# Side-chain swaps in a minibinder against ZapA

The target is the cell division protein ZapA from Christensenella: MEKTKTVVSIGGKEYTICGTDSAEYIHRVALHVNKKLTELKKANPDLNNIQLAMLTSLNIADEYMKTSDELAAAKKELERTQKEVERLEKGAGTTNRTTPFNKR

The starting binder is a 70-residue helical miniprotein: SSDDEDDELFEEALRRLREMGIDDEELEALERLFEEVKRSGDDDEDAQDRFLQIVLLMIIMKMMERRRKS

Co-folded model of the target and the binder:
């Protein structure tokens, strides 16, 4: 797949992003970053662009680490559930009578 | 107070960017840029804008890389 160039606007400045991702995805990422930047400027109107860059970096890195932790936890839960399904499927050749209580 | 506070903030930002997986060569380039922008002074908004642009691009590129690797 060929690399594409997508132009996005963040903080009133244009950025050209080159990559194999879709333009739609690149715009979604840019919107997220722009939202963070705007929120930080609103909350801290005296920041210069160096400080703004650094605080935006900290904000996004923190979000990245939290979502990475959540993803890892979700992958562990998925693996556990898949192993449980495999155990139940191995028992599927055994005749089980469901109790009448389960048939409502 | 601003120079010392900016240095501490920048060092924390570097640590976090490294945790995100930004490699040492990019972090070293960012350090050199930060020192250059500090030498330009608080009045040089163009230098500050370039610093912001480079940092934002670095973050965006890393976020897109994470999607492809996860």
């Amino acid at each position: 797949m060929e690399k594409t160039k997508t132009v996005v606007s963040i903080g009133g400045k244009e950025y050209t992003i080159c990559g194999t991702d879709s333009a739609e995805y690149i715009h979604r990422v840019a919107l997220h970053v722009n939202k963070k930047l705007t929120e930080l400027k609103k909350a801290n109107p005296d920041l210069n662009n160096i400080q703004l860059a650094m605080l935006t970096s900290l904000n996004i890195a923190d979000e990245y680490m939290k979502t990475s932790d959540e993803l890892a936890a979700a992958k562990k839960e998925l693996e556990r559930t898949q192993k449980e399904v495999e155990r139940l499927e191995k028992g599927a050749g055994t005749t089980n009578r469901t109790t009448p209580f389960n048939k409502r | 107070s601003s120079d010392d506070e900016d240095d501490e903030l920048f060092e924390e930002a570097l640590r976090r960017l490294r945790e995100m997986g930004i490699d040492d060569e990019e972090l070293e380039a960012l350090e050199r840029l930060f020192e250059e922008v500090k030498r330009s002074g608080d009045d040089d908004e163009d230098a500050q804008d370039r610093f912001l642009q480079i940092v934002l691009l670095m973050i965006i590129m890393k976020m897109m890389e994470r999607r492809r690797k996860s």

The site combines a helical face of the target, from Ile50 to Tyr64, with its strand residues Tyr15 and Ile17 and neighbouring Tyr25 and Val29. The binder meets it mainly through helices 1 and 3. All structures are computed, and every binding outcome is a prediction drawn from them rather than a measurement.

Each variant is built on and compared with the reference, the best design so far, initially the starting binder. Residues below are the binder's unless assigned to the target.

## 1. Positions 10 and 64

With tyrosine in place of Phe10 and arginine in place of Met64, predicted binding is far weaker than for the reference. No reliable pose emerges. Phe10 rests on target Met54 and Met64 among target Ile17, Tyr25 and Ile26, largely nonpolar surroundings that may resist a hydroxyl or a charge.

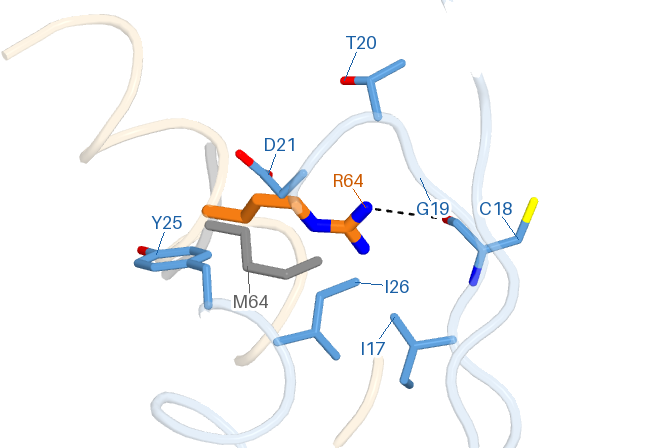
Arginine in place of Met64 near target Ile17, Tyr25 and Ile26, with the old side chain gray, the new orange and target residues blue. Throughout, dashed lines are the polar contacts of just the one model drawn; the text counts only contacts that most of the models share.

## 2. Positions 48, 49 and 52

Tyrosine in place of Gln48, histidine in place of Asp49 and serine in place of Leu52 bring a large predicted decrease in binding. The pose is uncertain. Plausible costs include Asp49's salt bridge to target Lys13 and Leu52's packing on target Leu52 and Ala53.

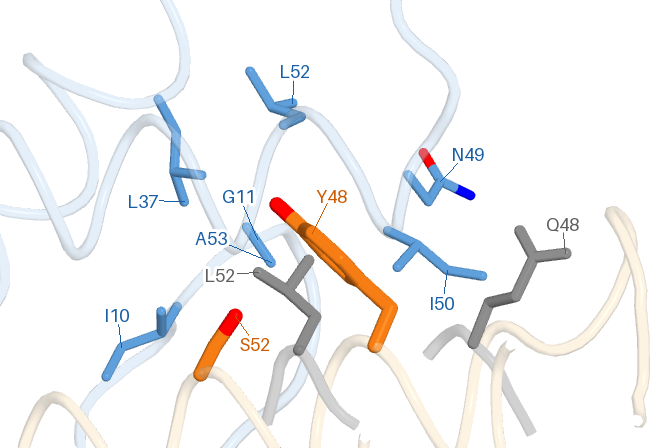
Serine in place of Leu52 and tyrosine in place of Gln48, near target Asn49, Ile50 and Ala53.

## 3. Positions 16 and 51

Introducing leucine in place of both Arg16 and Phe51 compromises predicted affinity. In the reference they lie against target Leu58 and target Ile50 and Ala53, respectively. Shorter side chains may cover these poorly, though no dependable pose confirms it.

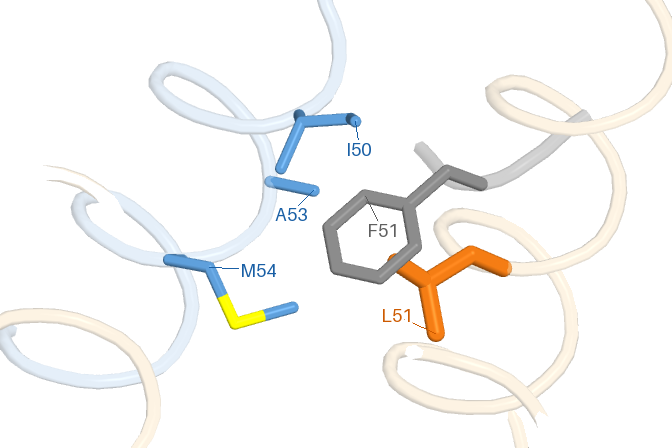
Leucine in place of Phe51, near target Ile50, Ala53 and Met54.

## 4. Positions 19 and 20

With leucine in place of Glu19 and phenylalanine in place of Met20, the binder is expected to hold the target about as firmly. Leu19 settles onto target Met65, and Phe20 keeps methionine's contacts with target Ala61 and Tyr64. Arg66 loses its hydrogen bonds, perhaps offsetting the added packing.

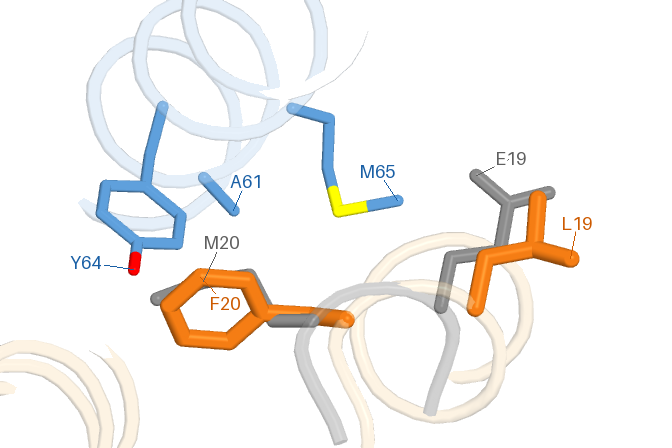
Phenylalanine in place of Met20 and leucine in place of Glu19, near target Ala61, Tyr64 and Met65.

## 5. Positions 16, 53 and 56

If the binder takes leucine in place of Arg16, glycine in place of Gln53 and phenylalanine in place of Leu56, engagement is predicted to suffer. Leu16 adds target Ala61, and Phe56 reaches target Ile10, Val33 and Leu37. However, positions 53 and 56 both largely leave target Tyr15, and glycine may destabilize the helix.

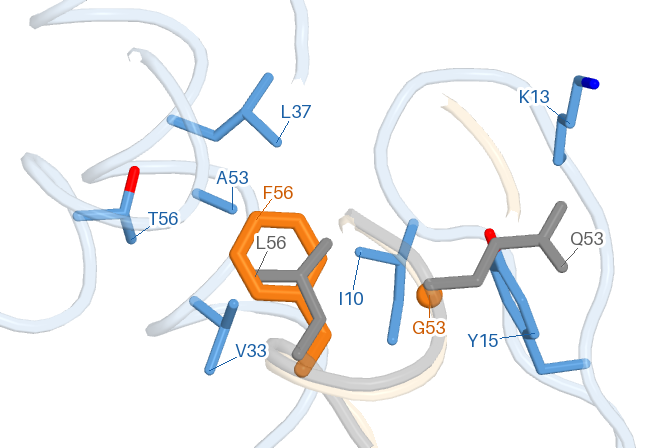
Phenylalanine in place of Leu56 and glycine in place of Gln53, near target Ile10, Tyr15, Val33 and Leu37.

## 6. Positions 9 and 55

Computed binding strength with glutamate in place of Leu9 and proline in place of Val55 falls far below the reference. The variant cannot be placed confidently. Glutamate would bring charge against target Met54 and Leu55, while proline probably disrupts helix 3 opposite target Ala53.

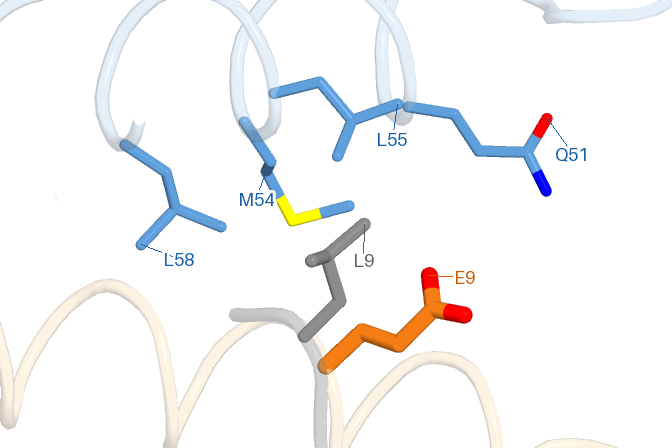
Glutamate in place of Leu9, laid onto the earlier design's pose near target Met54 and Leu55.

## 7. Positions 17 and 51

The predicted change for phenylalanine in place of Leu17 and arginine in place of Phe51 is a steep decrease in binding. No convincing pose results. Leu17 only grazes target Ser57, whereas arginine would trade aromatic packing on target Ile50 and Ala53 for an apparently ill-suited charge.

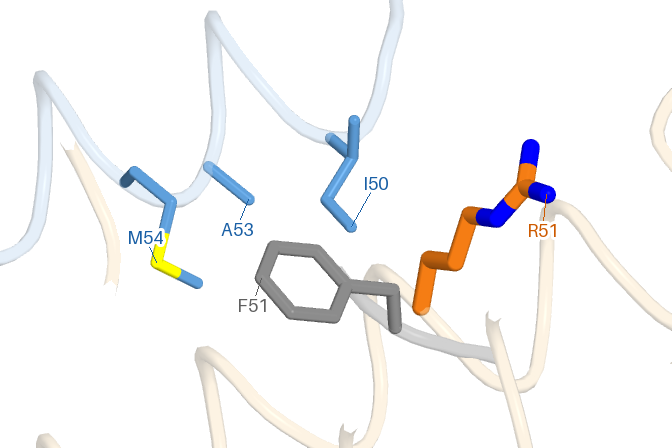
Arginine in place of Phe51, near target Ile50, Ala53 and Met54.

## 8. Positions 53 and 59

Introducing methionine in place of Gln53 and valine in place of Ile59 roughly conserves predicted affinity. Met53 still lies on target Tyr15, and the smaller Val59 still reaches target Ser57 and Ile60.

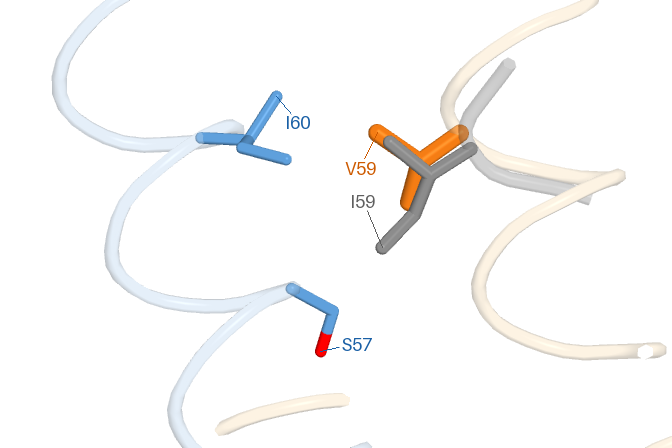
Valine in place of Ile59, near target Ser57 and Ile60.

## 9. Positions 9 and 67

With isoleucine in place of Leu9 and lysine in place of Arg67, the modelled hold is about as firm. Both swaps preserve chemistry: Ile9 covers target Met54 and Leu55, and Lys67 keeps the salt bridge to target Asp21.

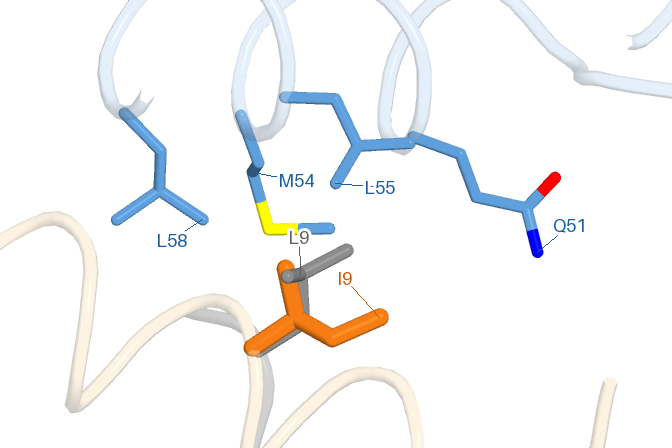
Isoleucine in place of Leu9, near target Met54, Leu55 and Leu58.

## 10. Positions 48, 51 and 55

Given asparagine in place of Gln48, methionine in place of Phe51 and threonine in place of Val55, predicted engagement is severely impaired. The pose is unresolved. All three original residues touch target Ile50 or Ala53, suggesting that this patch dislikes smaller or more polar partners.

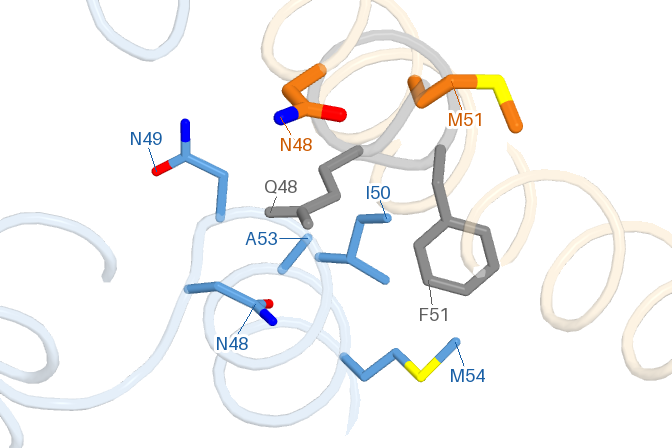
Asparagine in place of Gln48 and methionine in place of Phe51, near target Ile50, Ala53 and Met54.

## 11. Positions 6 and 67

Predicted binding with serine in place of Asp6 and glutamate in place of Arg67 stays about level with the reference. The hydrogen bond to target Gln51 and position 67's salt bridge to target Asp21 disappear, while Glu67 still leans on target Tyr25. These polar links appear dispensable.

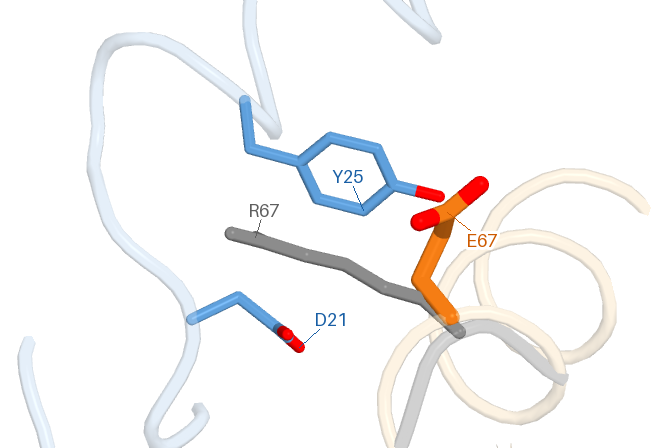
Glutamate in place of Arg67, near target Asp21 and Tyr25.

## 12. Positions 9 and 20

Valine in place of Leu9 and glutamine in place of Met20 yield a predicted decrease in binding. No pose is trustworthy, but valine may fall short of target Met54 and Leu55, and glutamine offers target Ala61 and Tyr64 a more polar partner.

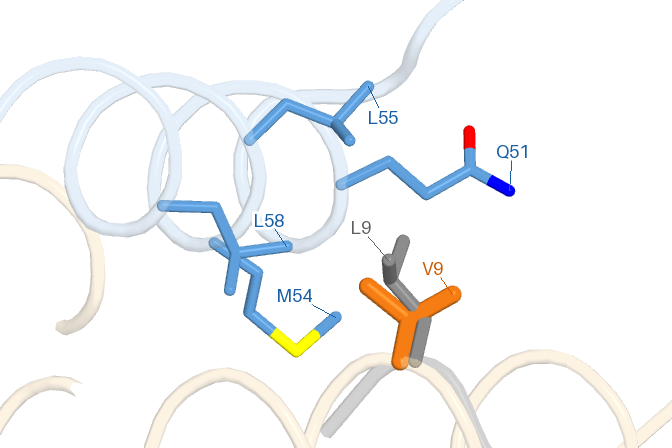
Valine in place of Leu9, near target Met54, Leu55 and Leu58.

## 13. Positions 60 and 66

Introducing threonine in place of Ile60 and phenylalanine in place of Arg66 greatly improves predicted affinity. Position 60 shifts from target Ile17, Val29 and Val33 to target Ile10, while Phe66 retains packing on target Tyr64 without arginine's hydrogen bonds. Leu57 and Met61 now reach target Tyr15 and Ile17, so the smaller threonine may let helix 3 sit better, though neither swap is isolated. This variant becomes the reference.

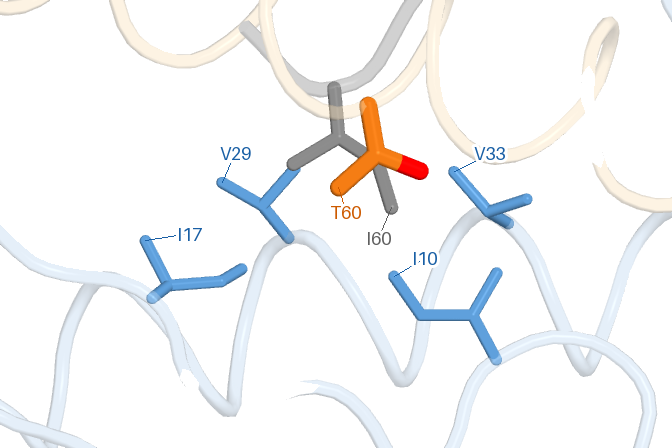
Threonine in place of Ile60, near target Ile10, Ile17, Val29 and Val33.

## 14. Positions 13, 33 and 53

With leucine in place of Ala13, alanine in place of Leu33 and aspartate in place of Gln53, the binder is predicted to hold more firmly. Leu13 adds target Ser57 to contacts with target Met54 and Leu58. Asp53 gives up a hydrogen bond to target Gly11, keeps one to target Tyr15 and forms a salt bridge with target Lys13. Position 33 has no steady contact either way. Fuller packing or charge pairing could explain the gain, and all three swaps carry forward.

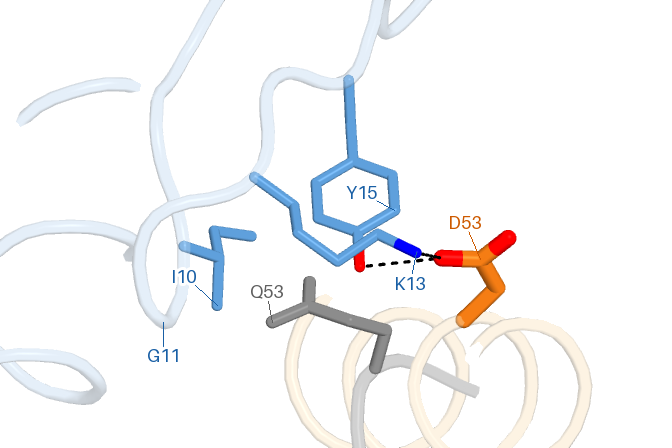
Aspartate in place of Gln53, near target Gly11, Lys13 and Tyr15.

## 15. Positions 55 and 60

If the binder takes alanine in place of Val55 and leucine in place of Thr60, predicted engagement weakens. Ala55, like valine, only brushes the target. Leu60 leaves target Ile10 for target Ile17, Val29 and Ala30, resembling the earlier isoleucine, so bulk here may hinder seating.

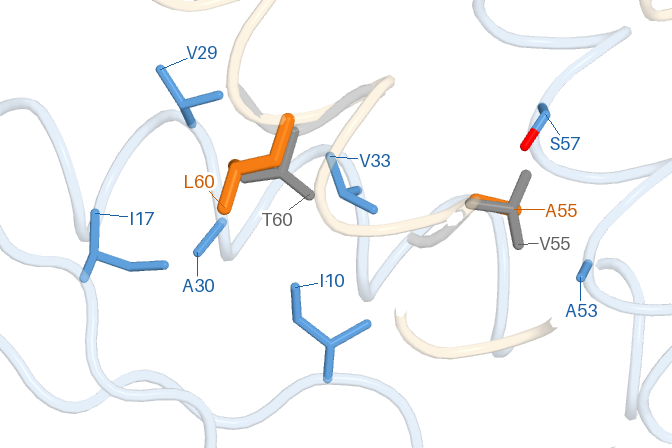
Leucine in place of Thr60 and alanine in place of Val55, near target Ile10, Ile17, Val29 and Ala53.

## 16. Positions 55 and 63

Computed binding strength with leucine in place of both Val55 and Met63 exceeds the reference. Leu55 packs against target Ala53, Met54 and Ser57, plausibly filling space valine left open. Leu63 keeps target Val29 and exchanges target Ile60 for His32. Both swaps join the reference.

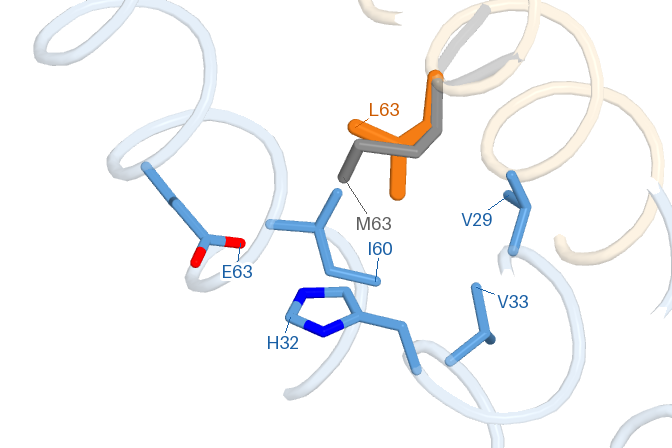
Leucine in place of Met63, near target Val29, His32 and Ile60.

## 17. Positions 12 and 56

Serine in place of Glu12 and isoleucine in place of Leu56 produce essentially no predicted change in binding. Ser12 still touches target Leu58. Ile56 keeps target Ile10 and trades target Leu37 and Ala53 for Tyr15, apparently an even exchange.

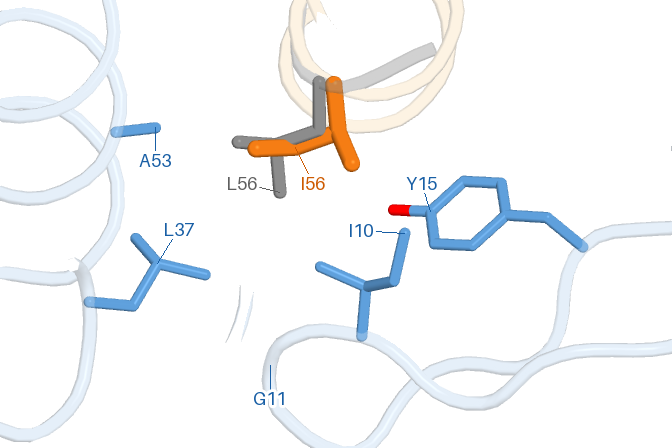
Isoleucine in place of Leu56, near target Ile10, Tyr15, Leu37 and Ala53.

## 18. Positions 53 and 64

Introducing serine in place of Asp53 and isoleucine in place of Met64 leaves predicted affinity much the same. Ser53 keeps the hydrogen bond to target Tyr15 but loses the salt bridge, which therefore seems inessential. Ile64 retains methionine's nonpolar contacts and adds target Asp21.

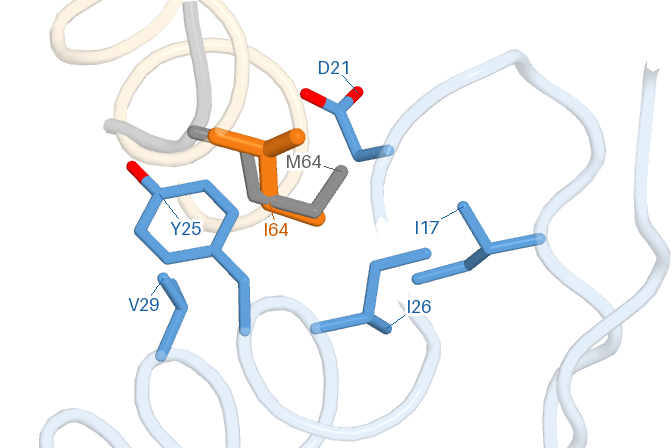
Isoleucine in place of Met64, near target Ile17, Asp21, Tyr25, Ile26 and Val29.

## What the target favors

The best design is variant 16, which carries Leu13, Ala33, Asp53, Leu55, Thr60, Leu63 and Phe66. It has a confidently modelled interface and far stronger predicted binding than the start.

Its sequence is: SSDDEDDELFEELLRRLREMGIDDEELEALERAFEEVKRSGDDDEDAQDRFLDILLLMITMKLMEFRRKS

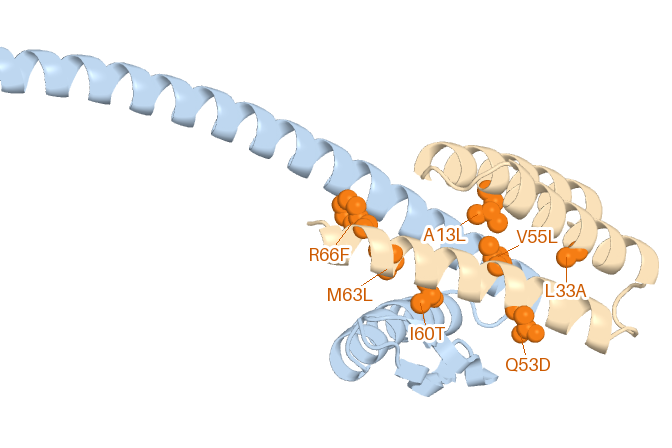
The final complex, with the target pale blue, the binder pale orange and side chains differing from the start as orange spheres.

Because the swaps come in groups, preferences at single positions are inferences. The predictions favor nonpolar coverage of the target's helical face from Ile50 to Leu58: leucine or isoleucine at binder position 9, phenylalanine at 10 and 51, and leucine at 13, 52 and 55. Toward the target's strands and Tyr25–Val33 region, they favor leucine or isoleucine at 56, a small threonine at 60, leucine at 63 and methionine or isoleucine at 64. Target Tyr64 suits nonpolar partners at 20 and 66, and target Tyr15 accepts either aspartate or serine at 53.

The predictions argue against charge at 9, 51 or 64, any tested replacement of Phe51, extra bulk at 60, and proline or glycine within helix 3. The polar links at 6 and 67 seem to matter less than well-fitted nonpolar packing.